# Nanobody variants against a Tepidimonas winged helix-turn-helix protein

The target is a winged helix-turn-helix DNA-binding protein from Tepidimonas, or possibly one domain of it.

Target sequence: MRPARSTDPWTSHEAADRTAEFAPTQRNRILGMLRLYGPLTPEEISNLLGFEPYAIRKRLPELQKAGLAMPTGEVKPTRSGRHQRVWRAI

Starting nanobody, numbered sequentially along the chain: QVQLVESGGGLVQAGGSLRLSCAASGITLKYAVTAWYRQDPGKQRALVARIAIGGYIHYDDSVKGRFTISRDNAKNTVHLQMNSLKPEDTAVYYCNALDVDEPQQYWGQGTQVTVSS

The two are predicted to dock like this:
């Protein structure tokens, strides 16, 4: 059953909050950050959006498969000293 | 239309404290990334502290342990408690909100903080 025609998804904040953990919402927000801020590591995206690191690591390859994001070829150290690939929007 | 209005700046002696406040209208800060930035004359704005949507808080290393960012969802305000102030904290402080779904950043007009030695 579809909602009434006057209902927009973005005007239903309570429903949007519960769906923000779904992969399509996470992908859109991650892509938005790459477009707004330019190239970012998964740690930098996690710090911006508050998503769990494993979710970021799953969404970025999905965006790449969709032709919307790609690794730049650069790496940056994280706070722990590990290295992460830098990603950009296509 | 989105408005962010900072208050609480002023002149304070080194070692003192100030509390900055930012009142938002046209955007619900609970659903935004909120932050404080500061700008020294002739330099770019630099991040001081940020609250992500999920509540994760990040501080610049130069203020960690001295500054505390917080958000009051009921009043739709974000605050920066600044303790143990140093002359190098002197800057214009800006409230920033990021709507992650547009996406779009919004900025206040800034409030001056001056720390005398």
């Amino acid at each position: 059953m579809r909602p009434a025609r006057s209902t927009d998804p973005w005007t239903s904040h309570e429903a949007a909050d519960r769906t923000a953990e779904f992969a399509p919402t996470q992908r859109n927000r991650i892509l938005g950050m790459l477009r707004l801020y330019g190239p970012l590591t998964p740690e930098e995206i996690s710090n911006l959006l508050g998503f769990e690191p494993y979710a970021i690591r799953k969404r970025l390859p999905e965006l790449q498969k969709a032709g919307l994001a790609m690794p730049t070829g650069e790496v940056k150290p994280t706070r722990s000293g590990r290295h992460q690939r830098v990603w950009r929007a296509i | 239309q989105v408005q962010l209005v900072e208050s609480g700046g002023g002149l304070v002696q080194a070692g003192g404290s100030l509390r900055l406040s930012c009142a938002a209208s046209g955007i619900t800060l609970k659903y935004a990334v909120t932050a404080w930035y500061r700008q020294d004359p002739g330099k770019q704005r630099a991040l001081v502290a940020r609250i992500a949507i999920g509540g994760y808080i990040h501080y610049d290393d130069s203020v960690k342990g001295r500054f505390t960012i917080s958000r009051d969802n009921a009043k739709n305000t974000v605050h920066l408690q600044m303790n143990s102030l140093k002359p190098e904290d002197t800057a214009v402080y800006y409230c920033n909100a990021l709507d992650v779904d547009e996406p779009q950043q919004y900025w206040g007009q800034g409030t001056q903080v001056t720390v005398s030695s």

All structures and outcomes here are computed predictions, with no experiment to confirm them.

## 1. V33T and A52L

Note on V33T with A52L: predicted binding goes down sharply. In the starting binder, V33 in CDR1 grazes target L48, and A52 in CDR2 lightly touches target N47 through G50. The variant has no reliable pose. Leucine may crowd this stretch, or polar threonine may suit it poorly. The starting design remains the parent sequence, on which new swaps are made.

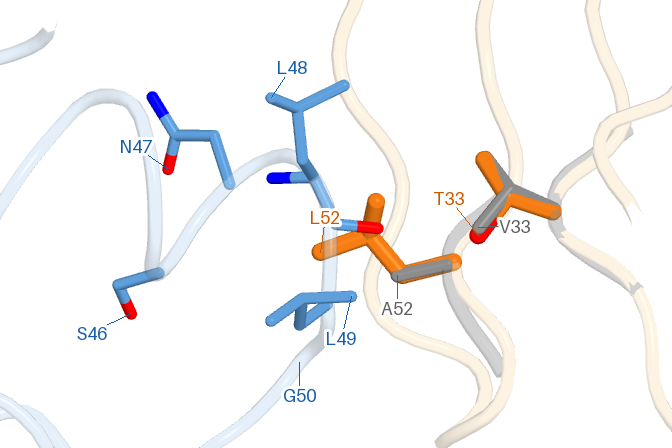
A52L and V33T laid onto the earlier pose, with old side chains gray, new ones orange and target S46 through G50 blue. Throughout, dashed lines are the polar contacts of just the one model drawn; the discussion ignores those that don't recur across predictions.

## 2. V100P

Logged V100P. Predicted affinity for the target: worsened. Binder V100, in CDR3, rests against target R29, M33 and L49, a largely nonpolar patch that suits valine. Proline changes the side chain's shape and restricts the backbone, but the variant cannot be placed confidently enough to tell which matters. The parent sequence stands.

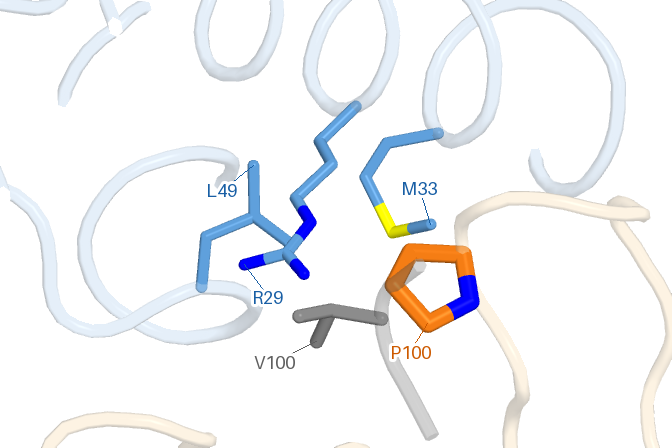
V100P beside target R29, M33 and L49.

## 3. V100P and P103A

On the matter of V100P with P103A, modelled binding is essentially unaffected. In CDR3, P100 keeps target R29 and M33 but loses L49, while A103 only brushes target L36, where P103 lies against both G32 and L36. The pose shifts, bringing binder V33 against target M33 and letting binder Y56 hydrogen bond to target R79. These gains may offset the losses. Neither swap is kept.

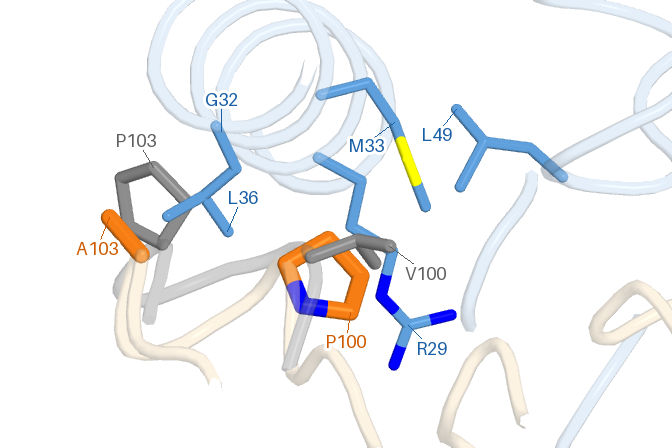
V100P and P103A near target R29, G32, M33 and L36, with the old binder laid onto the new pose.

## 4. V33I, Y56N and D101I

As for V33I, Y56N and D101I, the binder is predicted to end up binding far worse. In the parent sequence, V33 grazes target L48, Y56 in CDR2 packs against and hydrogen bonds to target N47, and D101 in CDR3 forms a salt bridge with target R29. No dependable pose emerges. Losing the charge and the aromatic ring could both hurt, but their effects cannot be separated. All three swaps are dropped.

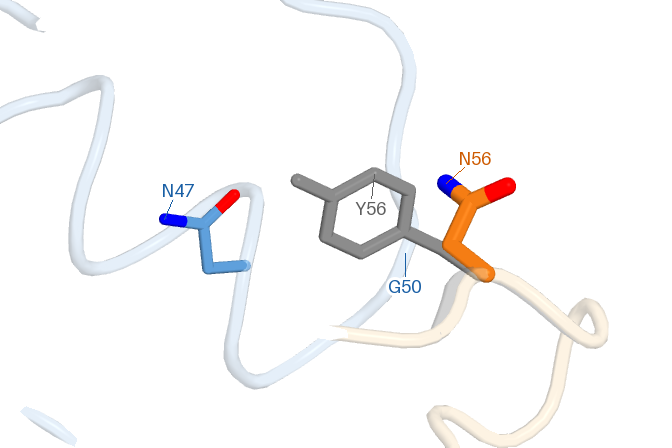
Y56N laid onto the earlier pose, beside target N47 and G50.

## 5. E102L

Applied to the parent sequence, E102L favors predicted binding. Neither glutamate nor leucine at this CDR3 position holds a steady contact with the target, and binder Y56 loses its packing against target N47, so the contacts do not explain the gain. This variant becomes the parent sequence.

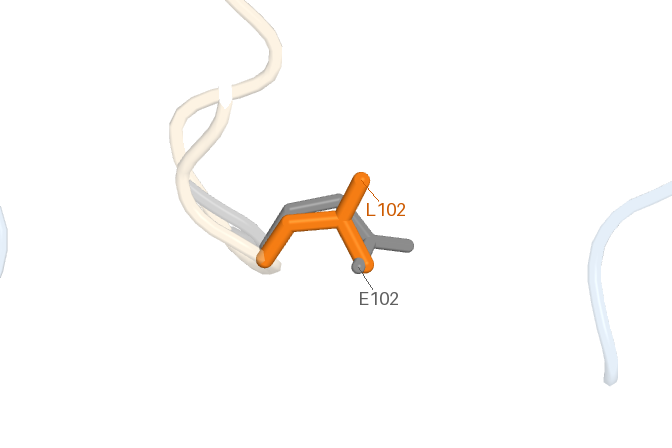
E102L, with no target residue close enough to draw.

## 6. D99N, V100I and P103A

Note on D99N, V100I and P103A: computed binding goes down steeply. In the parent CDR3, D99 has no stable partner on the target, V100 meets target R29 and L49, and P103 covers target G32, M33 and L36. The variant's placement is uncertain. Enlarging one packing residue while shrinking another may spoil the loop's fit to the target helix. The swaps are discarded.

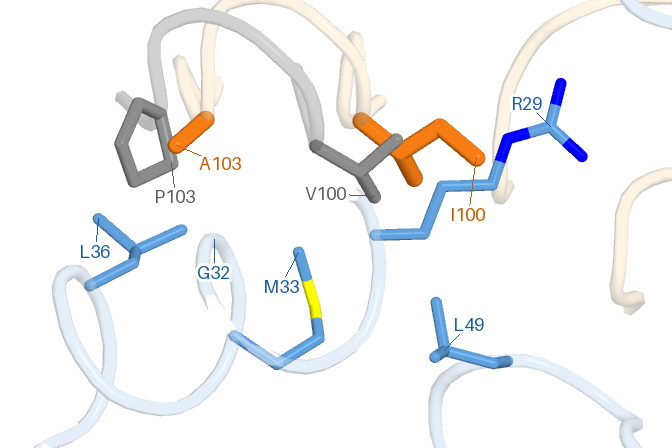
V100I and P103A near target R29, G32, M33, L36 and L49.

## 7. A52G and I53L

Logged A52G with I53L. Predicted affinity for the target: greatly improved. In CDR2, I53 only skims target R29 and L49, whereas L53 packs against target L49 and forms a backbone-to-backbone hydrogen bond with target L48. G52, like the alanine before it, makes only light contact. Flexible glycine and the loss of isoleucine's branch near the backbone may together let the two main chains pair.

The pose also shifts. Binder Y56 regains packing against target N47, binder L98 reaches target L36, and binder D101 adds a backbone hydrogen bond to target N28. Meanwhile, binder P103 releases target L36 and binder Q105 releases target Y37. Both swaps enter the parent sequence.

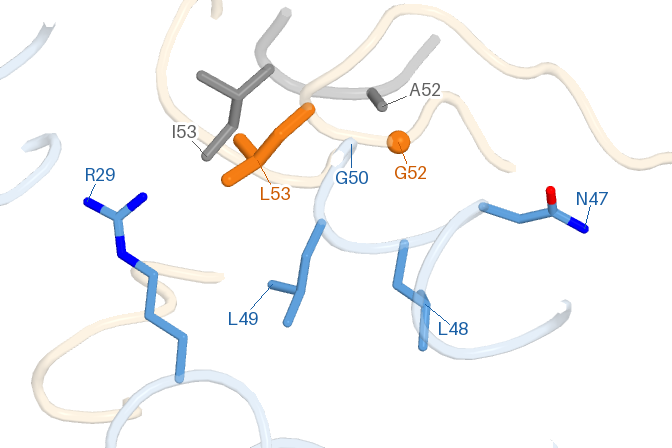
I53L and A52G beside target R29 and N47 through G50.

## 8. Y56F and D101S

On the matter of Y56F with D101S, predicted binding suffers. In a shifted pose, binder F56 still lies against target N47, adds a backbone hydrogen bond to it and reaches target R79. Binder S101 only grazes target H13 and R29, giving up aspartate's salt bridge and packing with R29 and the backbone hydrogen bond to N28. Those losses seem the likelier cause. Neither swap is kept.

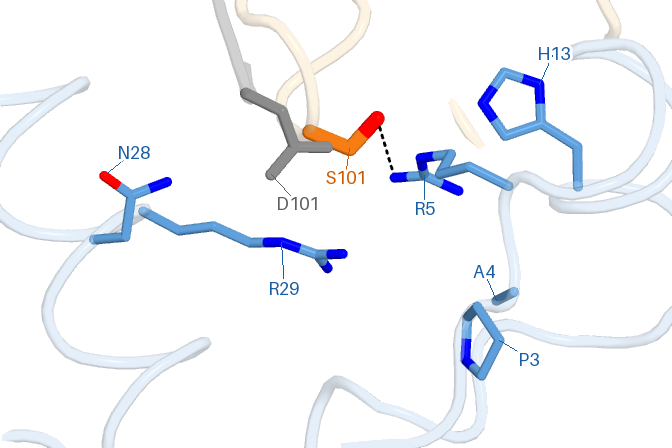
D101S with target residues including H13, N28 and R29.

## 9. G54K, I57L and V100P

As for G54K, I57L and V100P, the binder is expected to end up binding worse. In CDR2, K54 replaces a glancing contact with a salt bridge to target D17 and packing against target G50, while position 57 stays unengaged. Binder P100 keeps target R29 but loses M33 and L49. Binder Y31 gains target E14 and D17, and binder P103 takes over target L36 from binder Q105. The lost nonpolar contacts may outweigh the additions. The parent sequence is unchanged.

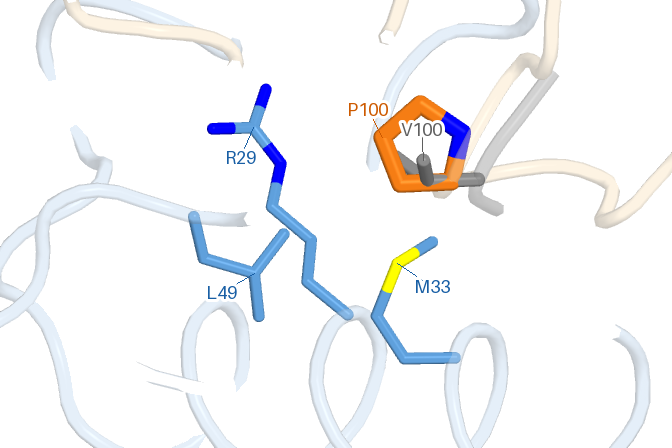
V100P with target R29, M33 and L49.

## 10. G26N and D101T

Applied to the parent sequence, G26N with D101T strongly disfavors modelled binding. G26 in CDR1 scarcely meets target T7, while binder D101 engages target N28 and R29. The variant yields no trustworthy pose. Neutral threonine cannot replace the salt bridge, a plausible cause, though losing glycine's flexibility could also matter. Both swaps are dropped.

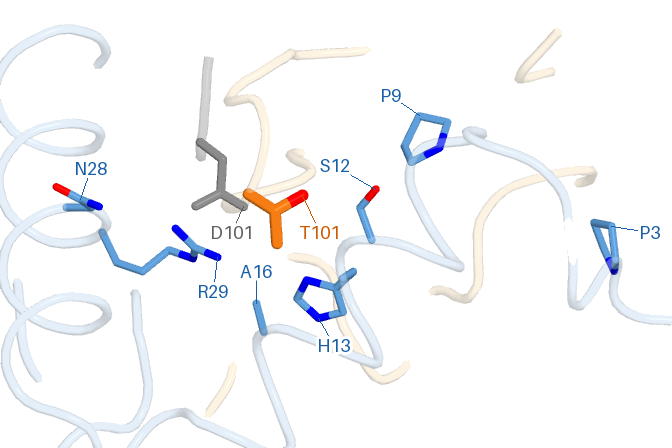
D101T among target residues including H13, A16, N28 and R29.

## 11. V100P

Note on V100P, now alone on the current parent sequence: predicted binding goes down sharply. Binder P100 retains target R29 but loses valine's contacts with target M33 and L49. Next door, binder D101 loses its backbone hydrogen bond to target N28. Proline appears to give up nonpolar packing and disturb its neighbor, with nothing gained in return. Valine stays.

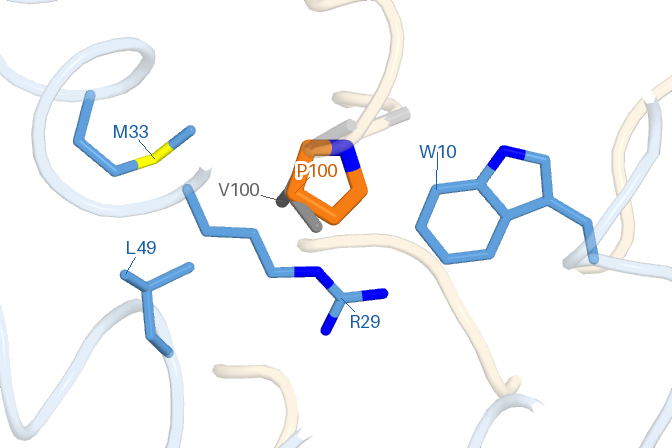
V100P near target W10, R29, M33 and L49.

## 12. A32N and L98Y

Logged A32N with L98Y. Computed affinity for the target: much worsened. A32 in CDR1 just brushes target S6, while L98 in CDR3 nestles against target M33, L36 and Y37. Tyrosine may be too bulky for that site, but the variant has no reliable pose and A32N may contribute. Neither swap is carried forward.

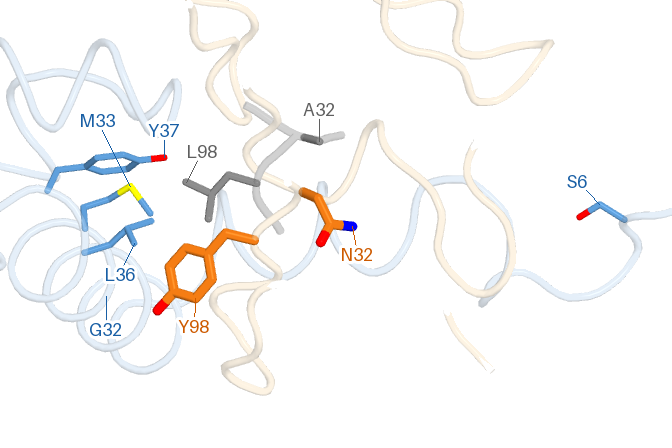
L98Y and A32N with target S6, G32, M33, L36 and Y37.

## 13. T28I and Y31D

On the matter of T28I with Y31D, predicted binding is about unchanged. In the parent CDR1, T28 shares a main-chain hydrogen bond with target S6, and Y31 leans on target S6 and H13. Neither replacement keeps a steady contact, which suggests that these interactions contribute little. The parent sequence stands.

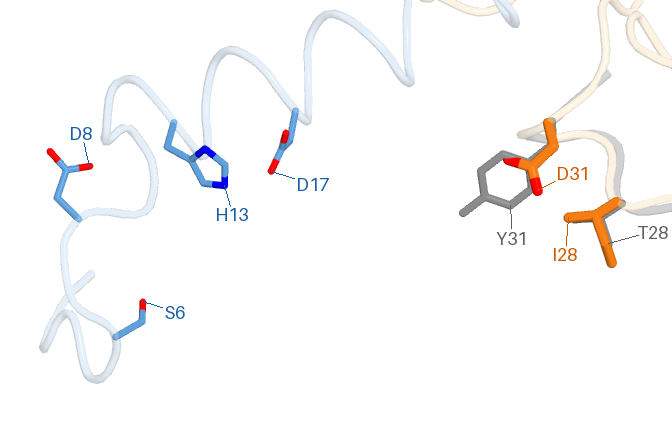
Y31D and T28I near target S6, D8, H13 and D17.

## 14. Y31L and L102I

As for Y31L with L102I, the binder is predicted to bind about as well as before. Binder Y31 meets target S6 and H13, and binder L102 lies against target R5 in the current parent pose. Neither L31 nor I102 holds a lasting contact, again suggesting that this edge of the interface tolerates some loss. The swaps are not adopted.

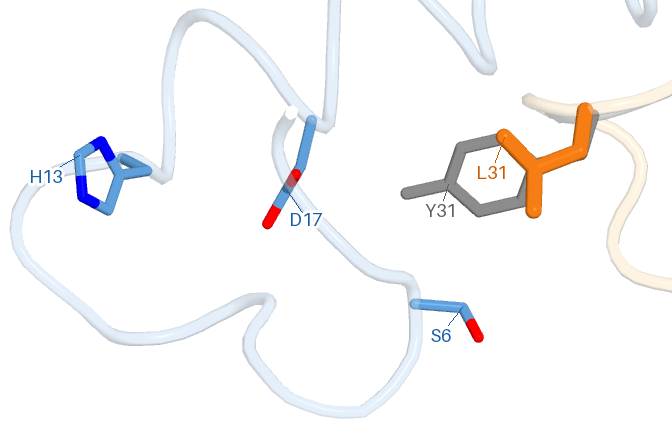
Y31L beside target S6, H13 and D17.

## 15. I27V, T28Y and A32Q

Applied to the parent sequence, I27V, T28Y and A32Q heavily disfavor predicted binding. CDR1 loses I27's packing against target S6 and T7, along with T28's backbone hydrogen bond and A32's light contact with target S6. The pose shifts, and CDR3 loses D101's hydrogen bond to target N28 and Q105's packing against target L36. Since variant 13 tolerates losing the T28 bond, the wider displacement may be the costlier change. All three swaps are dropped.

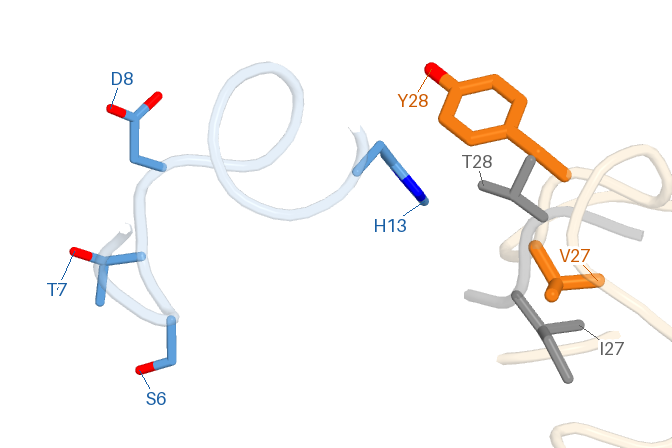
T28Y and I27V near target S6, T7, D8 and H13.

## 16. R50S, L98F and D99N

Note on R50S, L98F and D99N: modelled binding goes far down. In the parent sequence, R50 in CDR2 rests on target Y37 and L48, and L98 on target M33, L36 and Y37. Binder D99 now lies against target R5 and hydrogen bonds to target S6. The variant cannot be placed with confidence. A ring at 98 may again crowd the helix, though shortening R50 or neutralizing D99 could also be responsible. The parent sequence is retained.

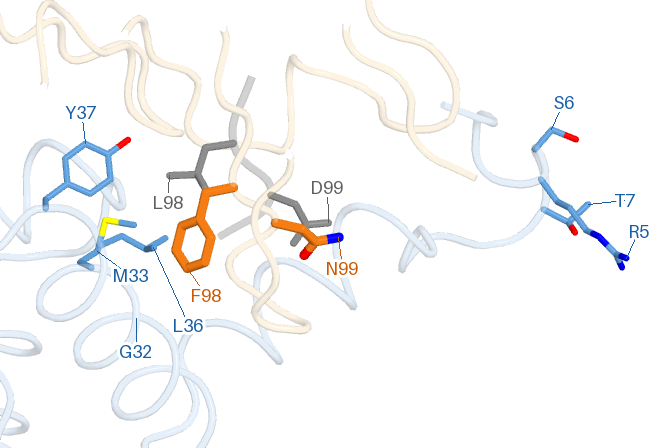
L98F and D99N with target residues including R5, S6, M33, L36 and Y37.

## 17. V33I, L98V and V100P

Logged V33I, L98V and V100P. Predicted affinity for the target: improved. Binder V33 only grazes target Y37 and L48, whereas the longer I33 packs against target M33 and L48. Binder V98 keeps only target L36, binder P100 keeps only target R29, and binder P103 regains target L36.

Isoleucine may take over target M33 as positions 98 and 100 withdraw from it. That would fit variant 3, where proline is tolerated while binder residue 33 reaches target M33, although no variant isolates V33I or L98V. All three swaps are carried forward.

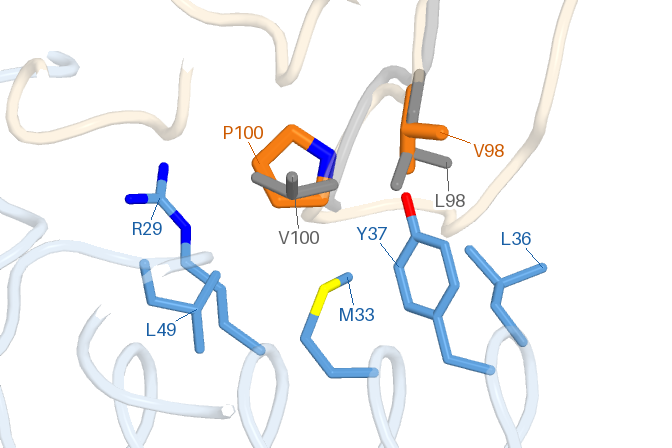
V100P and L98V beside target R29, M33, L36, Y37 and L49.

## The resulting design

Variant 17 is the best overall. It carries V33I, A52G, I53L, L98V, V100P and E102L, has a confidently modelled interface, and is predicted to bind far better than the starting nanobody.

Final sequence: QVQLVESGGGLVQAGGSLRLSCAASGITLKYAITAWYRQDPGKQRALVARIGLGGYIHYDDSVKGRFTISRDNAKNTVHLQMNSLKPEDTAVYYCNAVDPDLPQQYWGQGTQVTVSS

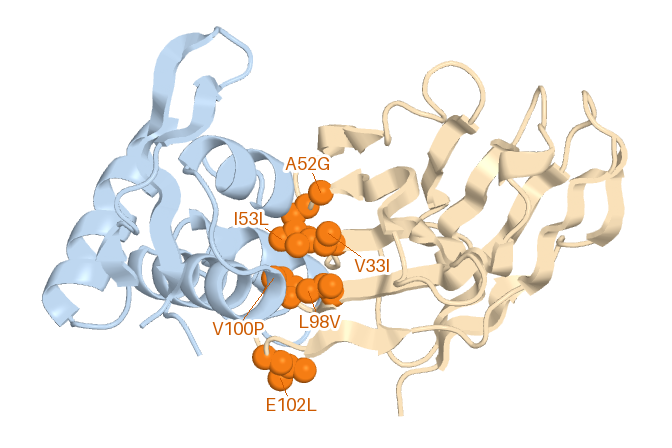
The whole final complex, with the target pale blue, the binder pale orange and side chains that differ from the start as orange spheres.

## What this target wants from a binder

The predictions favor nonpolar packing across target M33, L36, L48 and L49, with an acidic partner for target R29. Binder D101 supplies that charge and a backbone hydrogen bond to target N28. Every variant that replaces it fares worse, though always alongside other swaps.

In CDR2, the favored pair is glycine at 52 and leucine at 53, with L53 against target L49 and its backbone bonded to that of target L48. The long side chain of binder R50 also covers target L48, while aromatic binder Y56 meets target N47 and hydrogen bonds to target R79.

Binder positions 33, 98 and 100 are best treated as a set of aliphatic side chains: I33 on target M33 and L48, V98 on target L36, and P100 on target R29. Binder P103 and Q105 add packing around target L36. Leucine is favored over glutamate at binder position 102 for unclear reasons, and position 31 appears tolerant.

The predictions disfavor proline at 100 as a lone swap. They also disfavor the combinations that put an aromatic ring at 98, leucine at 52 or asparagine at 99, or that remodel CDR1 at 27, 28 and 32 together.